The target is the KRR1 small subunit processome component second KH domain-containing protein, from Archaea.

Target sequence: MQTVYIPKERLRRLKQDRGQVSRVEKLCNCKISIDTDNEFVEVSGEAYGEYTAKNIVYAFGRGFEMDLACKLSEMDYYFSSINLDEALSSEKRIKQVKARIIGESGRTKTYIEQVSGAKISIYGNTVSFIGRIEEINEAETAVNTLIDGGTHRLAYIKMEAAHRKNKADAKKAAF

Starting minibinder sequence: MEQARAFVEILPLEKQENLLRILENPSLRPKVKIENDAAGLSSNPSDEEVEQLMAILREIIARKEAAQ

Predicted structure:
Amino acid sequence: MQTVYIPKERLRRLKQDRGQVSRVEKLCNCKISIDTDNEFVEVSGEAYGEYTAKNIVYAFGRGFEMDLACKLSEMDYYFSSINLDEALSSEKRIKQVKARIIGESGRTKTYIEQVSGAKISIYGNTVSFIGRIEEINEAETAVNTLIDGGTHRLAYIKMEAAHRKNKADAKKAAF
Amino acid sequence: MEQARAFVEILPLEKQENLLRILENPSLRPKVKIENDAAGLSSNPSDEEVEQLMAILREIIARKEAAQ
Repeated sequence: MQTVYIPKERLRRLKQDRGQVSRVEKLCNCKISIDTDNEFVEVSGEAYGEYTAKNIVYAFGRGFEMDLACKLSEMDYYFSSINLDEALSSEKRIKQVKARIIGESGRTKTYIEQVSGAKISIYGNTVSFIGRIEEINEAETAVNTLIDGGTHRLAYIKMEAAHRKNKADAKKAAF
Repeated sequence: MEQARAFVEILPLEKQENLLRILENPSLRPKVKIENDAAGLSSNPSDEEVEQLMAILREIIARKEAAQ
């Protein structure tokens, strides 16, 4: 049995939509019970099913919609998260960095998603990613550059270089 | 590394092979954070921890291949 802690607001959304819960139970061959008062989810099943369902629920807790979170049941999809509390010294800097990652009218986040293929969620003080490992590598390259204080231009140059390298490596592996 | 072995043992073969491929590519390594947590590793594991995890994965995969 595994326990997953997610924000109360996200738990309430799960409790209100049994279809999403049943979907995860079916995908992972597990049983899910929600405890809104104590702010956790319990997952029971075979070990790999518990692990997979834990990943899906946790990703939903970080702000992803369930359609996307459920891709974590696929063998080539991964979840990654950067905790801005650990990376930055103040709430003021965290707010500034979040704004830089989103960009004006969401354009920065949209461009990073377009180039990398990864999906990004900014929720609370975390920046989270779902995608294939190469896609996450590319998106995190841009995001880490922005966290470190780099310009948007530098972030894009580095991400685009990583993207070209990963494409080249994928072609080589196919032969 | 006892926790790491227990974690990777539960994975399907395809997932074990994917994780090994990721760890063998240094530019991809730190990107498997949820797997690191499940294995009892830090979000930024040492080179020694990564090498030990790769050795465990190779052992498991070789065992499964021998069983066909």

All structures and binding outcomes described here are computed predictions, not measurements.

## Variant 1: Arg21 to Thr

Applied to the starting binder, our first template, Arg21 to Thr is predicted to be detrimental to binding. Arg21, in the binder's second helix, forms a salt bridge with target Glu134. Threonine is short and uncharged and makes no lasting contact with the target, so the missing charge pair is the likely cause. The template keeps Arg21.

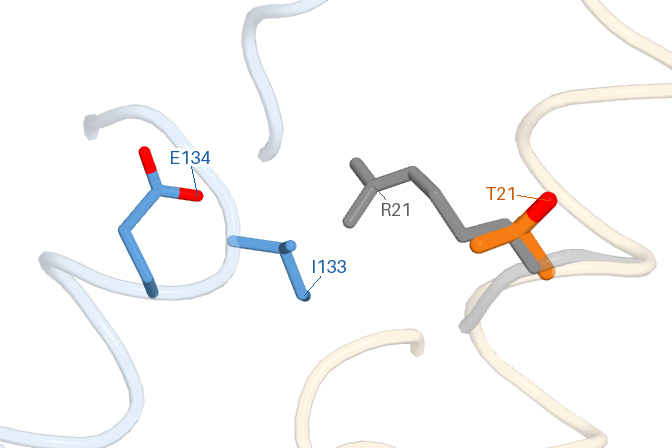
Arg21 to Thr near target Ile133 and Glu134, with the old side chain gray, the new one orange and target residues blue. Here and below, any dashes link polar atoms that lie close in one sampled model; only those that persist from model to model count as bonds in the text.

## Variant 2: Glu14 to Met

Glu14 to Met makes predicted binding much weaker. Either side chain at this second-helix position rests against target Met75, but with methionine the binder shifts on the target. Hydrogen bonds disappear between binder Asn18 and the target Met75 backbone, and between the binder Ser27 backbone and target Asn137. The damage seems to come from this repositioning, and Glu14 stays.

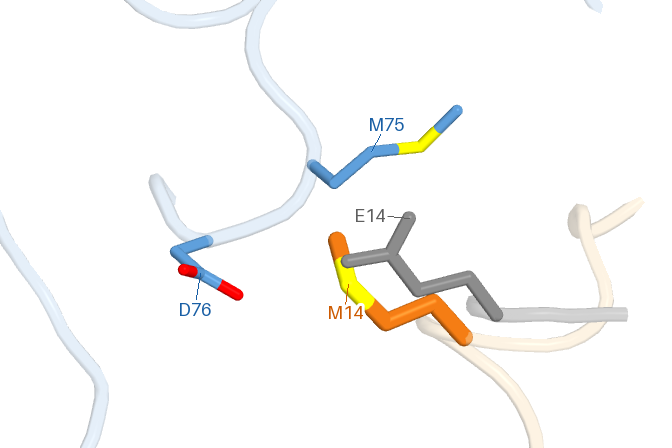
Glu14 to Met, with target Met75 and Asp76.

## Variant 3: Ile34 to His

In the Ile34 to His variant, modelled recognition of the target is about the same. Ile34, in the fourth helix, lies against target Asn55 and Phe79. Histidine retains only the Phe79 contact, which suggests that touching Asn55 adds little. The mutation is not adopted.

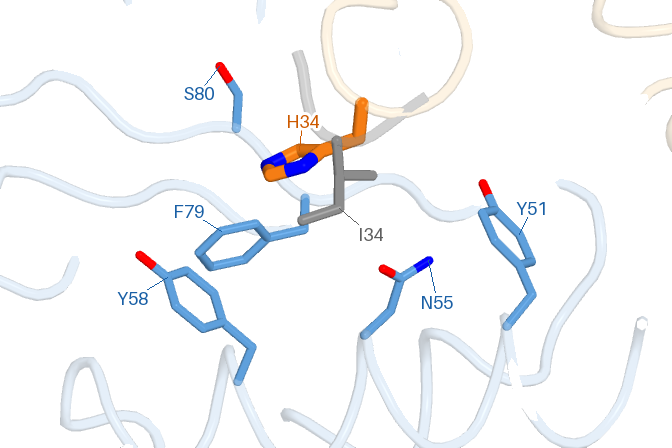
Ile34 to His, with target Tyr51, Asn55, Tyr58, Phe79 and Ser80.

## Variant 4: Lys15 to Arg

Introducing Lys15 to Arg is expected to raise binding to the target. Lysine, in the second helix, touches target Met75 and hydrogen-bonds to its backbone. Arginine preserves these interactions, adds a hydrogen bond to the backbone of target Tyr77 and leans against target Tyr78. Its broad guanidinium group can donate to several carbonyls at once, which plausibly explains the gain. Binder Ile34 loses contact with target Asn55, again suggesting that this contact is dispensable. This variant becomes the template.

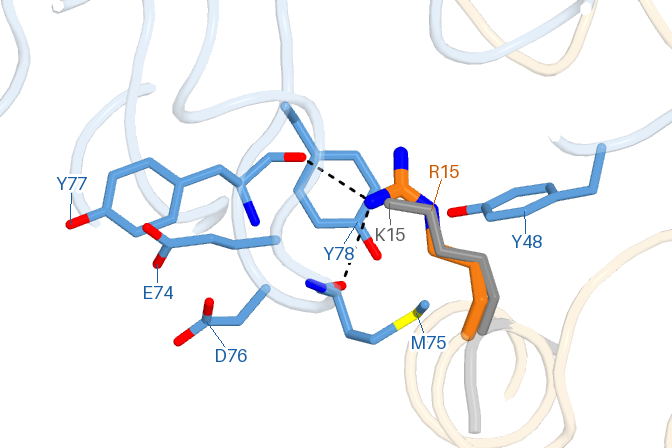
Lys15 to Arg, with target Tyr48 and Glu74 through Tyr78.

## Variant 5: Arg15 to Ile

Applied to the new template, Arg15 to Ile is predicted to be highly detrimental. Isoleucine still touches target Met75, but its short hydrocarbon side chain misses target Tyr78 and cannot hydrogen-bond to the target backbone at Met75 or Tyr77. Binder Asn18 also loses its bond to that loop. Nonpolar contact with Met75 is apparently insufficient, and Arg15 is retained.

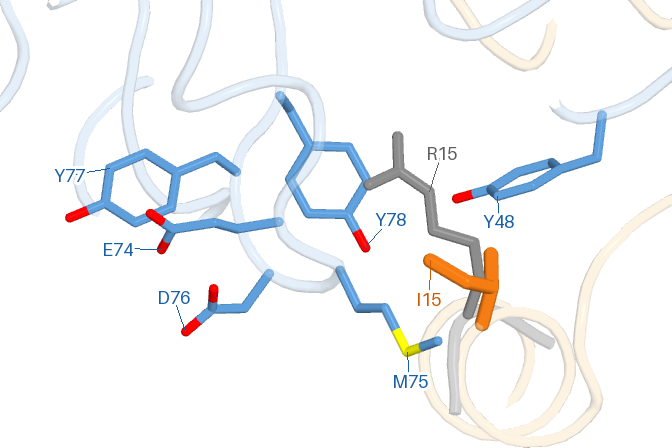
Arg15 to Ile, with target Tyr48 and Glu74 through Tyr78.

## Variant 6: Leu11 to Met

Leu11 to Met makes little difference to computed binding. From the loop between the first two helices, either residue packs against target Tyr48, and in the variant binder Ile10 also reaches that ring. Methionine resembles leucine in size and hydrophobicity, so it probably does the same job. The template keeps Leu11.

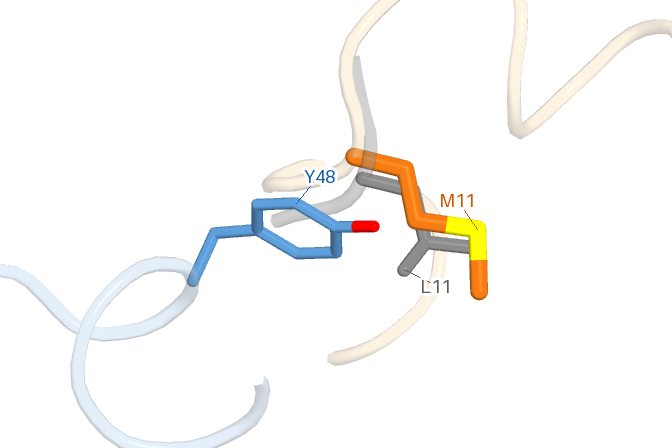
Leu11 to Met, with target Tyr48.

## Variant 7: Lys31 to Gly

In the Lys31 to Gly variant, predicted recognition of the target is better. Lys31, in the third helix, lies against target Ile133, Asn137 and Glu140 and forms a salt bridge with the last. Glycine only grazes target Phe79, Ser80, Ile133, Ile136 and Glu140. These contacts do not readily explain a gain, though removing a long side chain may let the binder settle more comfortably. Gly31 joins Arg15 in the template.

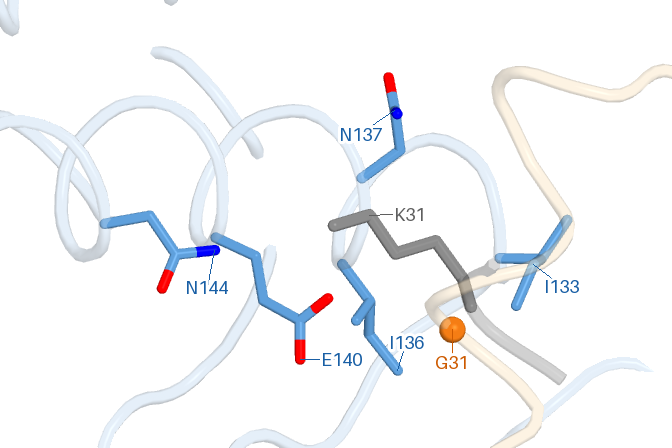
Lys31 to Gly, with target Ile133, Ile136, Asn137, Glu140 and Asn144.

## Variant 8: Asp37 to Arg

Introducing Asp37 to Arg is predicted to strengthen binding. Neither residue, in the fourth helix, makes a persistent contact with the target, but binder Arg15 gains a hydrogen bond to the backbone of target Glu74. The effect appears indirect: reversing the charge may alter longer-range electrostatics or the way the binder's helices sit together. Arg37 is carried forward in the template.

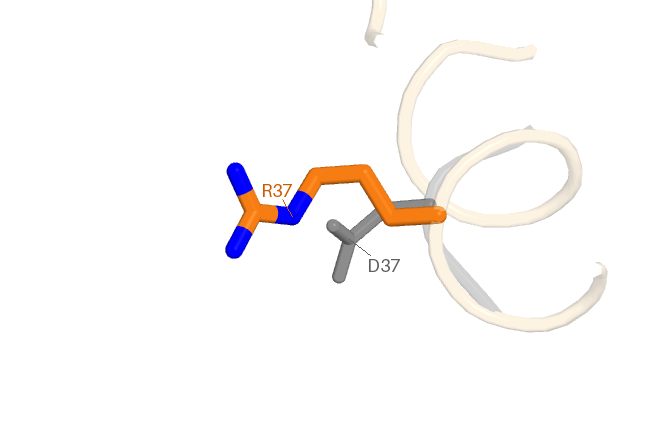
Asp37 to Arg, with no target residue near enough to be drawn.

## Variant 9: Ile22 to Ala

Applied to this template, Ile22 to Ala is predicted to be very harmful to binding. Ile22, in the second helix, spans target Tyr78 and Ile133, whereas alanine reaches only Ile133. Binder Arg15 also stops packing against target Met75. New contacts elsewhere, including a hydrogen bond between the binder Pro30 backbone and target Ser80, fail to compensate. A methyl group probably leaves this hydrophobic patch underfilled, and Ile22 stays.

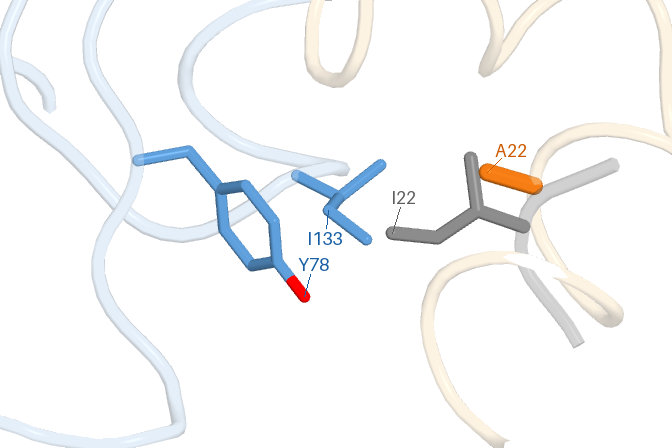
Ile22 to Ala, with target Tyr78 and Ile133.

## Variant 10: Glu35 to Ile

Glu35 to Ile makes modelled binding far weaker. Both residues touch target Tyr78 from the fourth helix, but the surroundings rearrange. Binder Arg15 and Val32 lose contact with Tyr78, and binder Leu28 leaves target Ile133. Arg15 finds new hydrogen bonds to target Tyr48 and the target Leu72 backbone, without rescuing the variant. The branched isoleucine may disturb the shared packing around Tyr78. Glu35 is retained.

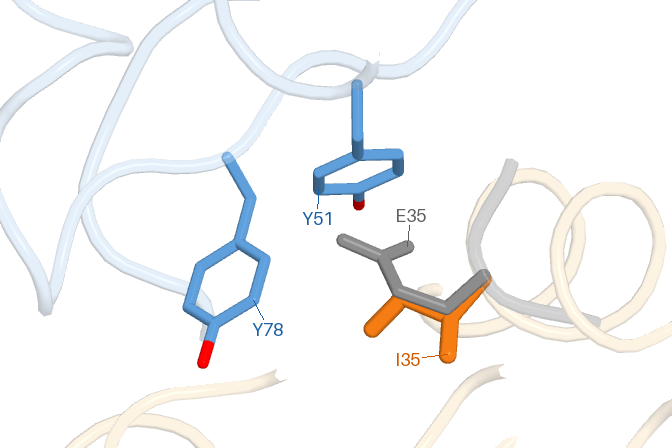
Glu35 to Ile, with target Tyr51 and Tyr78.

## Variant 11: Phe7 to His

In the Phe7 to His variant, computed recognition of the target is poorer. Either ring, in the first helix, meets target Tyr51. With histidine, binder Ala38 also touches Tyr51, binder Glu35 leaves target Tyr78 to pack and hydrogen-bond with Tyr51, and binder Arg15 loses its bond to the target Glu74 backbone. The smaller, more polar ring may cover the tyrosine less well. The template keeps Phe7.

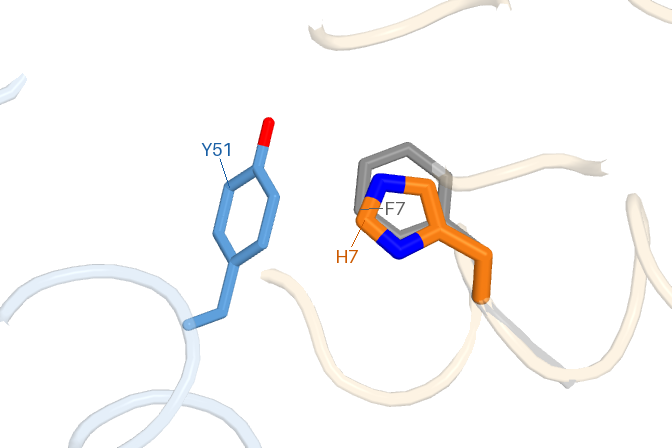
Phe7 to His, with target Tyr51.

## Variant 12: Val32 to Ile

Introducing Val32 to Ile is expected to leave binding essentially intact. Both side chains rest on target Tyr78 from the short link between the third and fourth helices. The extra carbon seems to fit without finding a new partner, and Val32 stays.

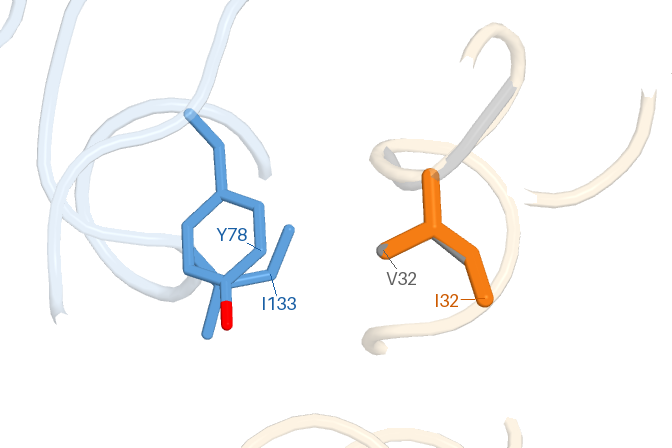
Val32 to Ile, with target Tyr78 and Ile133.

## Variant 13: Arg15 to Phe

Applied to the same template, Arg15 to Phe is predicted to be strongly detrimental. Phenylalanine keeps the packing against target Met75 and Tyr78 but forfeits the hydrogen bonds to the target backbone at Glu74, Met75 and Tyr77. Binder Asn18, Leu28 and Val32 lose contacts too, although binder Glu35 gains a hydrogen bond to target Tyr51. Taken with the lysine and isoleucine results, this suggests that hydrogen bonding matters more here than bulk alone. Arg15 is retained.

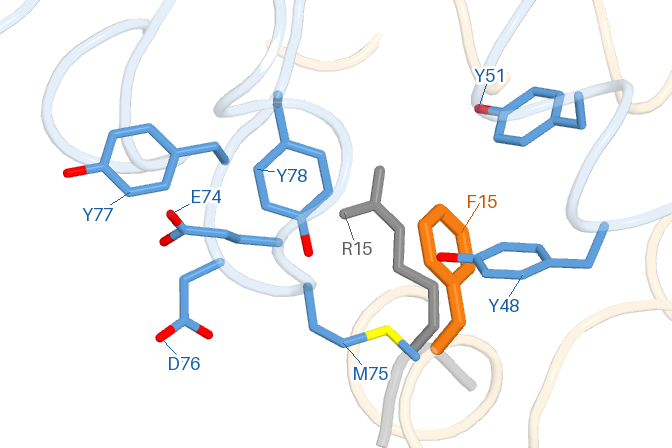
Arg15 to Phe, with target Tyr48, Tyr51 and Glu74 through Tyr78.

## Variant 14: Leu11 to Arg

Leu11 to Arg makes predicted binding much weaker. Arginine still touches target Tyr48, but farther away binder Lys33 loses its hydrogen bond to target Ser80, and binder Ile34 parts from target Tyr51. Since methionine is tolerated, this loop site probably suits a medium-sized nonpolar residue, while a long, charged one unsettles the wider fit. Leu11 stays.

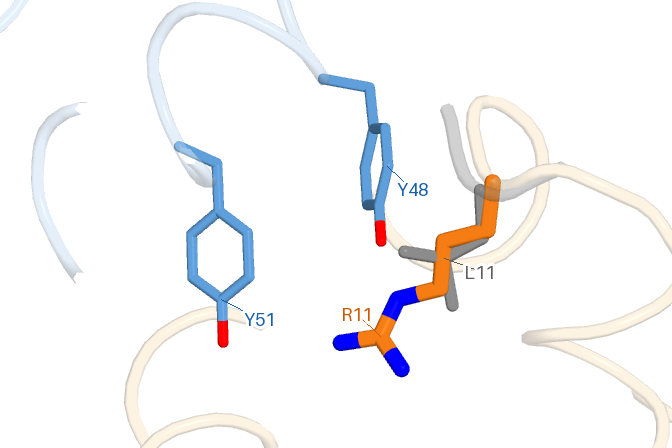
Leu11 to Arg, with target Tyr48 and Tyr51.

## Variant 15: Glu14 to Lys

In the Glu14 to Lys variant, modelled recognition is essentially unchanged. Lysine maintains the contact with target Met75, although binder Arg15 loses its bond to the target Glu74 backbone. Either charge is accepted, whereas methionine fares poorly on the starting template, so polarity may matter more than the sign of the charge. The mutation is not adopted.

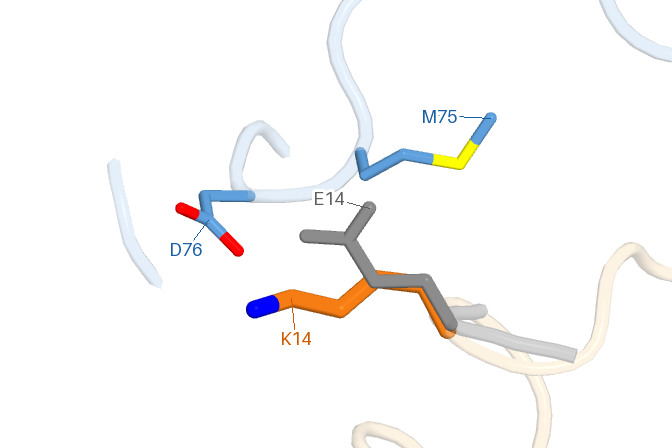
Glu14 to Lys, with target Met75 and Asp76.

## The final design

The best design is variant 8, which combines Lys15 to Arg, Lys31 to Gly and Asp37 to Arg. It is predicted to bind far better than the starting binder, with a confidently modelled interface.

Final sequence: MEQARAFVEILPLERQENLLRILENPSLRPGVKIENRAAGLSSNPSDEEVEQLMAILREIIARKEAAQ

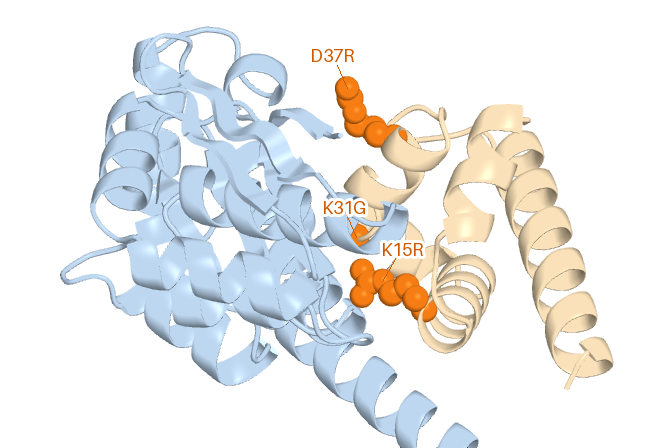
The final complex, with the target pale blue, the binder pale orange and side chains that differ from the start as orange spheres.

## What the target favors

The predictions favor arginine at binder position 15, donating hydrogen bonds to the backbone of the target loop from Glu74 to Tyr77, with support from binder Asn18. They also favor nonpolar cover for the target's tyrosines: binder Phe7 on Tyr51, leucine or methionine at position 11 on Tyr48, and binder Ile22 across target Tyr78 and Ile133. Beside Tyr78, binder position 32 accepts valine or isoleucine, while position 35 prefers glutamate to isoleucine.

Elsewhere on the binder, position 14 takes either charge, and position 34 takes isoleucine or histidine. Glycine at 31 and arginine at 37 are favored, probably for indirect reasons. Arginine is preferred to threonine at 21, although its salt bridge is not a steady feature of the final model. The predictions argue against hydrophobic replacements at binder positions 14, 15 and 35, arginine at 11, a small polar ring at 7, and a shortened side chain at 22.